Minibinder variants against coenzyme PQQ synthesis protein D

The target is coenzyme PQQ synthesis protein D (PqqD) from Planctomycetota.

Target sequence: MLIIRLMVEHMRIILDNKNKVPYRNENKCFWRKVGGDTVLFSEDGQWLHQLNDVGSEIWNMCNGVFTVREIAEKLCNEYQVDANAACFDVLCFLEDLSVKNLIVYK

Starting binder sequence: MSENRKGDKPLQTYPLNFKNFDEIFDLFESLGYYGEEAVDVSYFLLEWQLANYPEKERKKIFKEFRKKAKEYLKEKEKQ

All structures and binding effects described here come from computation rather than measurement.

1. Would you keep or drop a variant of the starting binder with V to L at position 41? Keep it; predicted binding improves, and it becomes the parent sequence. In the second helix, both side chains touch target V34 and V39, while binder E47 loses its salt bridge to target R32. The contacts do not explain the gain, though the longer leucine may fill this hydrophobic patch better.

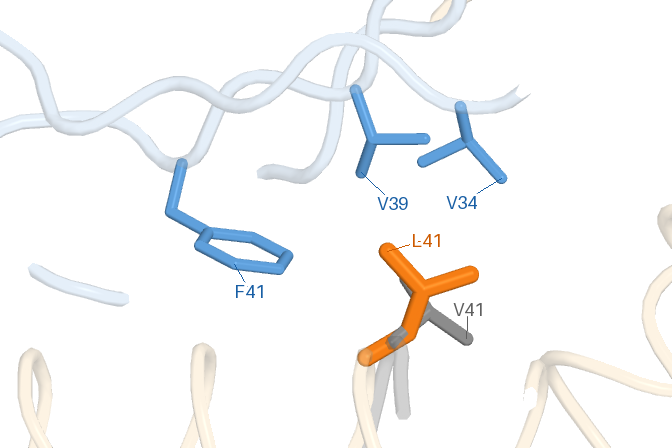
V to L at position 41, with the old side chain gray, the new one orange, and target V34, V39 and F41 blue. Here and below, any dashes link polar atoms that lie close in one sampled model; the description keeps to bonds found in a majority of the models.

2. What happens to affinity when L to S at position 11 and L to Q at position 16 are introduced? Predicted affinity falls sharply, and no reliable complex emerges. In the parent sequence, strand residue L11 nestles among target residues including L51, F93 and L97, while loop residue L16 lies against target Q46, W47 and L48. Polar replacements probably suit these largely nonpolar sites poorly, but their effects cannot be separated.

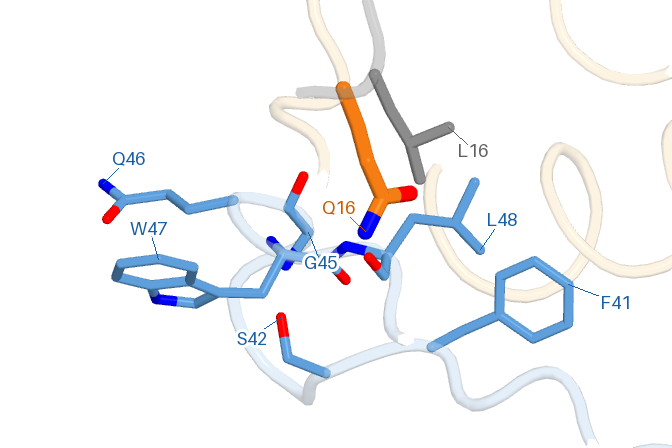
L to Q at position 16, with target residues including Q46, W47 and L48.

3. Is binding lost with Y to S at position 33? Yes, predicted binding declines, and the binder's placement becomes uncertain. The loop tyrosine covers target V34 and V39 and hydrogen-bonds to target D37 and Q50. Serine retains a hydroxyl but is probably too short to do either job.

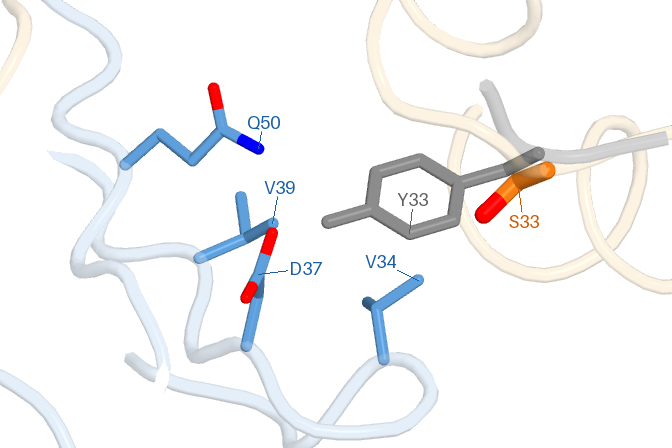
Y to S at position 33, with target V34, D37, V39 and Q50.

4. Will the target be bound less tightly after L to F at position 11? Yes, less tightly, the prediction says. Phenylalanine keeps leucine's contacts with target L51, F93, D96, L97 and K100 but loses H49. The bulky, rigid ring may fit this site awkwardly.

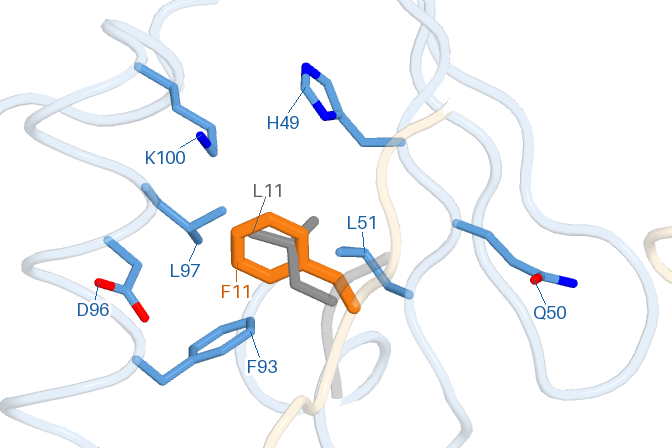
L to F at position 11, with target residues including H49, L51 and F93.

5. Would W to M at position 48 likely compromise the binder's hold? Unlikely; the hold is predicted to tighten, and the mutation joins the parent sequence. Tryptophan in the second helix touches target C29, F30, F41, S42 and E43 and hydrogen-bonds to the S42 backbone. Methionine keeps only F30 and F41, so fewer contacts accompany a better result. Perhaps its flexible chain settles more comfortably against those rings.

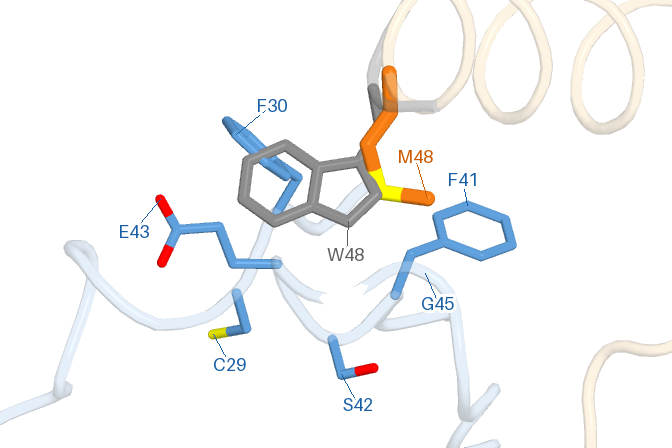
W to M at position 48, with target residues including F30, F41 and S42.

6. Would you keep or drop the variant with F to L at position 44? Drop it; predicted binding suffers. From the second helix, phenylalanine spans target F30, W31, R32 and F41, whereas leucine reaches only R32 and F41. In this parent sequence, the smaller side chain may leave aromatic surface poorly covered.

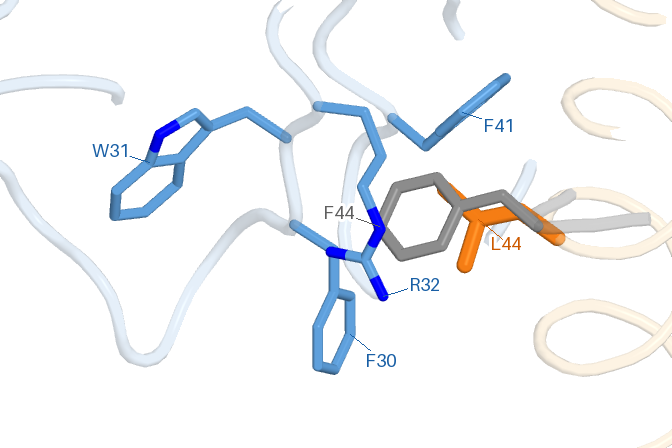
F to L at position 44, with target F30, W31, R32 and F41.

7. What happens to affinity with P to A at position 15 and L to E at position 16? Computed affinity falls steeply. Binder P15, ending the strand, rests on target W47, while L16 touches target G45 through L48 and forms a backbone hydrogen bond with Q46. Neither replacement keeps a lasting contact, and the binder shifts, so that its E3 and N4 meet target N52 in place of its K9 and P10. A charge in a nonpolar site is a plausible cause, though losing proline may also matter.

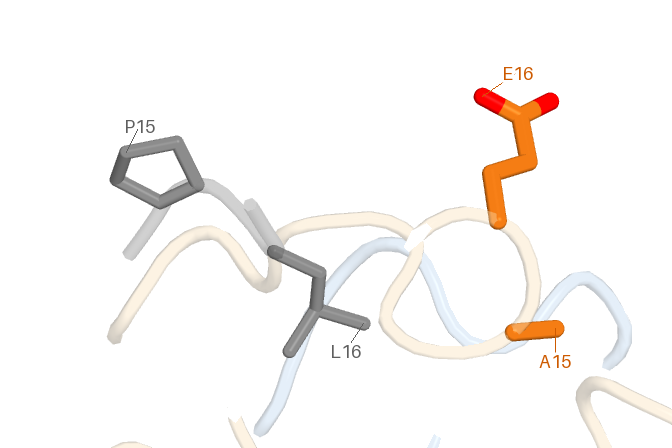
P to A at position 15 and L to E at position 16, with the old binder overlaid on the new pose and no target residue near enough to draw.

8. Is binding lost with Y to I at position 14 and F to E at position 28? Yes, modelled binding declines. Isoleucine preserves the strand's backbone hydrogen bond to target L48, but glutamate in the first helix gives up phenylalanine's packing against target F41 and L48. Binder L11 also loses touch with target H49. The contacts point toward position 28, although neither mutation is tested alone.

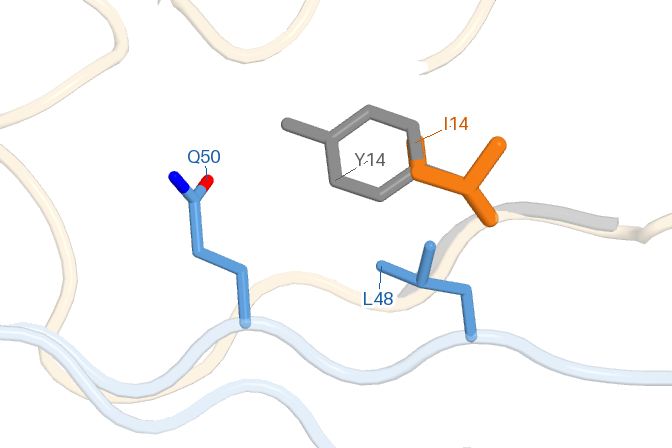
Y to I at position 14, with target L48 and Q50.

9. Will the target be bound less tightly after E to R at position 3 and L to F at position 27? No, much tighter binding is predicted, and both mutations enter the parent sequence. Loop residue E3 only grazes target V81, and arginine finds no lasting partner. In the first helix, F27 leans on target L48, which leucine merely brushed. Binder L31 loses that same partner, while binder L41 gains target F41. Better hydrophobic packing is a reasonable inference, but neither mutation can be credited separately.

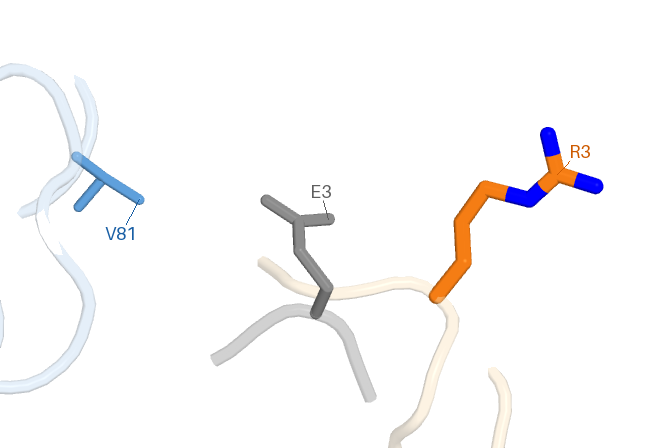
E to R at position 3, with target V81.

10. Would T to L at position 13 likely compromise the binder's hold? Yes, the predicted hold weakens greatly. This strand threonine touches target W47, H49 and K100 and hydrogen-bonds to H49. Leucine still meets W47 and H49 but loses K100 and the hydrogen bond, suggesting that a small polar side chain suits the site.

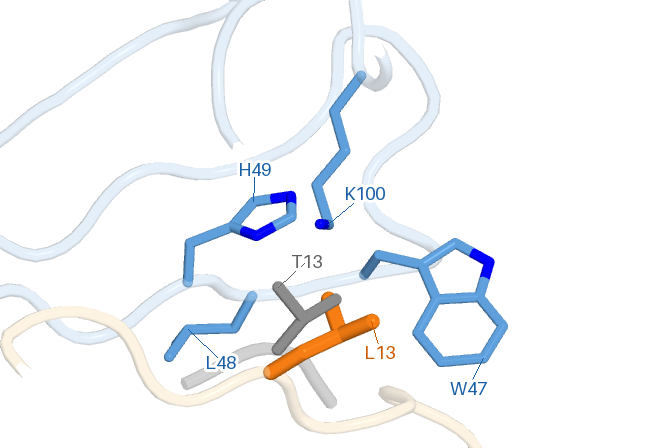
T to L at position 13, with target W47, L48, H49 and K100.

11. Would you keep or drop the variant with P to I at position 10? Either way; predicted binding hardly shifts, and the parent sequence retains proline. Both loop residues touch target F93 and hydrogen-bond through the backbone to target N52, which may explain the tolerance. Binder L31 regains target L48 without evident benefit.

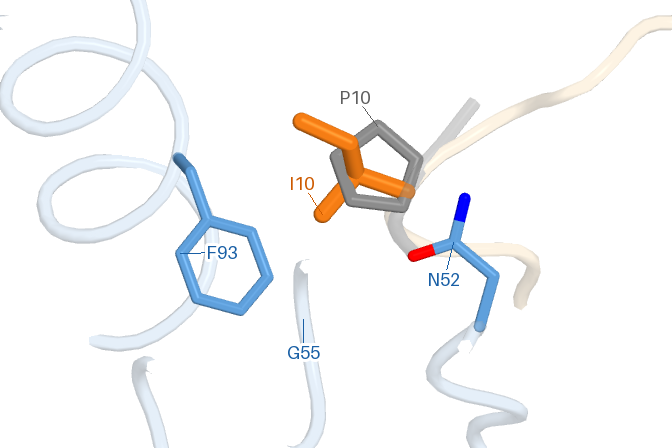
P to I at position 10, with target N52, G55 and F93.

12. What happens to affinity when L to V at position 11 is introduced? Predicted affinity holds about steady, and leucine stays in the parent sequence. Valine keeps target L51 and F93 while giving up H49, D96, L97 and K100. Those extra contacts seem dispensable, so phenylalanine's setback in variant 4 more likely reflects bulk than the loss of H49.

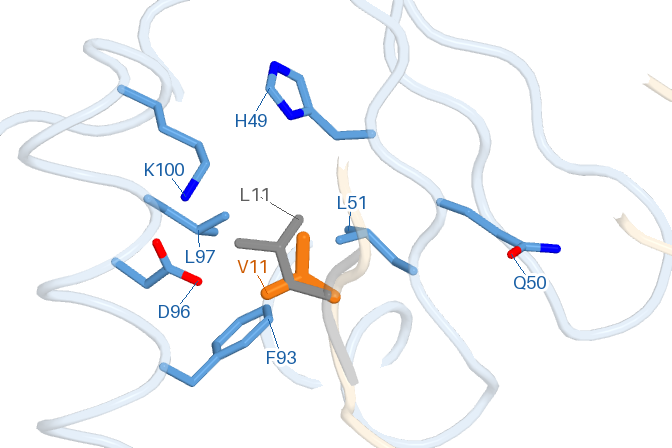
L to V at position 11, with target residues including L51, F93 and L97.

13. Is binding lost with F to W at position 28 and Y to F at position 33? Yes, computed binding declines. Tryptophan still meets target F41 and L48. Phenylalanine keeps target V34 and V39 but lacks the hydroxyl that bonds to target D37 and Q50, and binder L41 loses contact with both valines. The missing hydrogen bonds may be responsible, though the larger ring at position 28 could contribute.

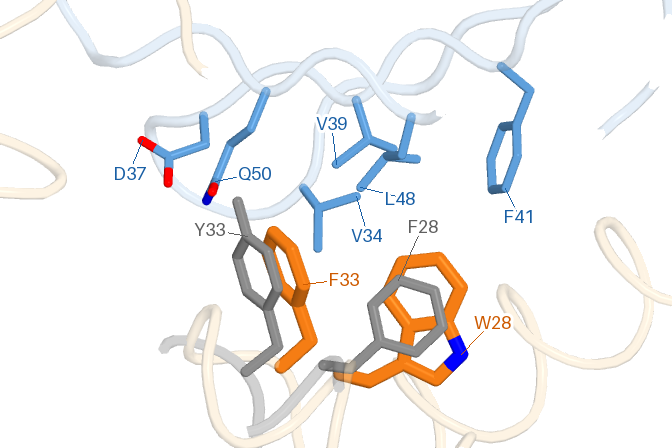
F to W at position 28 and Y to F at position 33, with target V34, D37, V39, F41, L48 and Q50.

14. Will the target be bound less tightly after L to K at position 16 and F to Y at position 28? Yes, far less tightly in the prediction, which yields no dependable binding arrangement. Binder L16 and F28 both rest against target L48 in the parent sequence. Adding a charge and a hydroxyl probably disrupts that nonpolar cluster, with each mutation's share unknown.

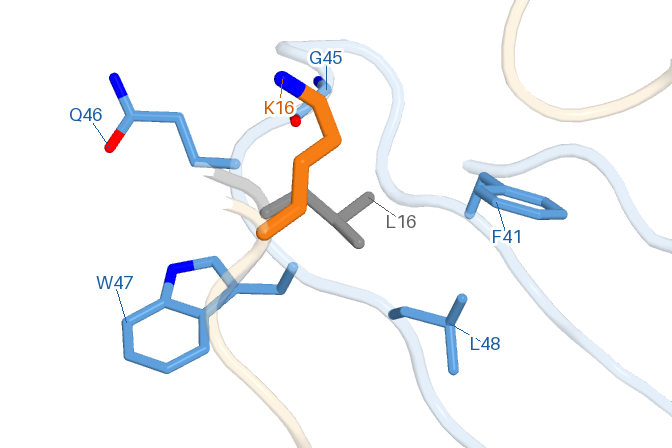
L to K at position 16, with target residues including Q46, W47 and L48.

15. Would F to L at position 44 with M to I at position 48 likely compromise the binder's hold? Unlikely; the hold is expected to tighten, and both mutations join the parent sequence. Leucine keeps target R32 and F41 but loses F30, while isoleucine retains target F30 and F41 and adds G45. Binder L31 also regains target L48. Since the same leucine fares worse in variant 6, its effect appears to depend on context, perhaps on isoleucine one helical turn away.

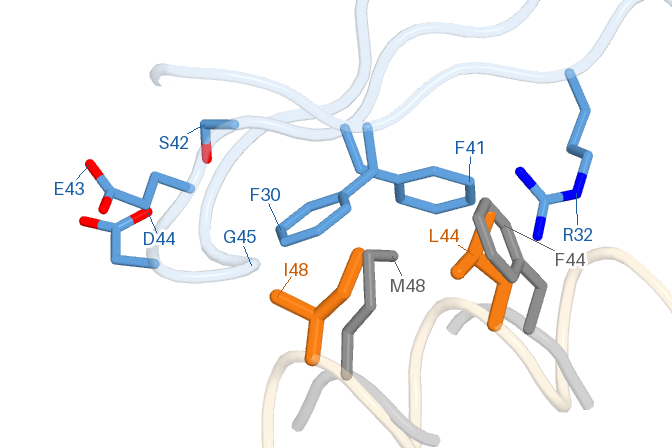
F to L at position 44 and M to I at position 48, with target residues including F30, R32, F41 and G45.

16. Would you keep or drop the variant with T to Y at position 13? Drop it; predicted binding suffers. Tyrosine preserves contact with target W47, H49 and K100, and binder L45 and I48 gain target G45 and D44, respectively. As in variant 10, however, the hydrogen bond to target H49 disappears, supporting the idea that threonine's hydroxyl is well placed.

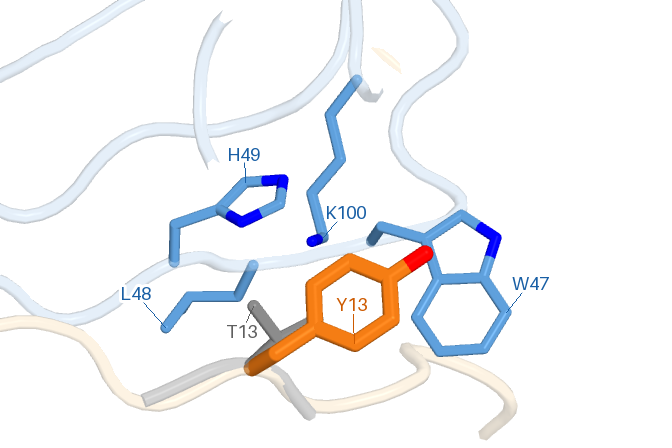
T to Y at position 13, with target W47, L48, H49 and K100.

17. What happens to affinity with D to N at position 26? Predicted affinity is essentially unchanged, and the parent sequence keeps aspartate. Neither residue at this first-helix position consistently touches the target, which probably explains why removing the charge matters little.

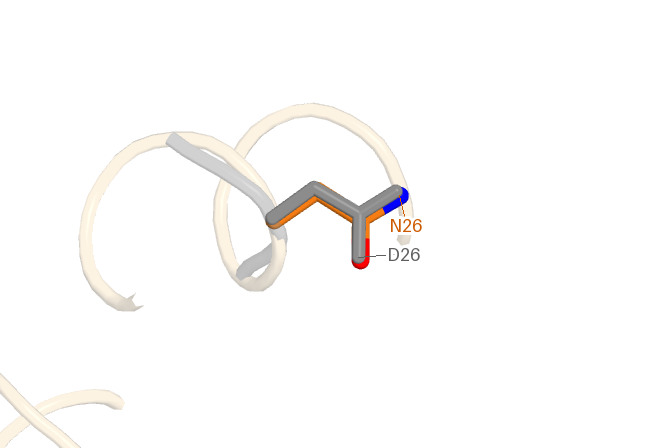
D to N at position 26, with no target residue near enough to draw.

The best design overall is variant 15, which has a confidently modelled interface and is predicted to bind far better than the start. It carries E to R at position 3, L to F at position 27, V to L at position 41, F to L at position 44 and W to I at position 48.

Final binder sequence: MSRNRKGDKPLQTYPLNFKNFDEIFDFFESLGYYGEEAVDLSYLLLEIQLANYPEKERKKIFKEFRKKAKEYLKEKEKQ

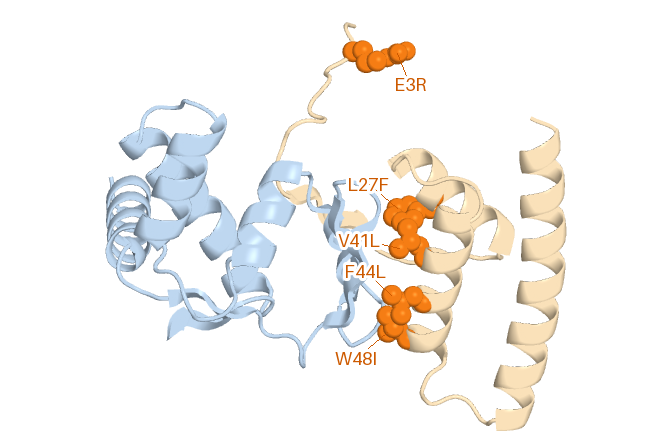
The final complex, with the target pale blue, the binder pale orange and side chains that differ from the start as orange spheres.

The predictions favor a binder whose backbone at positions 10, 12, 14 and 16 pairs with target N52, Q50, L48 and Q46. Along that stretch, they prefer leucine or valine at 11 against target L51 and F93, threonine at 13 bonding to target H49, and leucine at 16. They also favor phenylalanines at 27 and 28 over target L48, although the evidence for 16, 27 and 28 comes only from paired mutations. Tyrosine at 33 supplies both packing and hydrogen bonds. In the second helix, leucine at 41 suits target V34 and V39, while leucine at 44 combined with isoleucine at 48 suits the patch around target F30 and F41. The predictions argue against polar or charged side chains at 11, 16 and 28, extra bulk at 11 or 13, replacing tyrosine at 33, and shrinking position 44 on its own.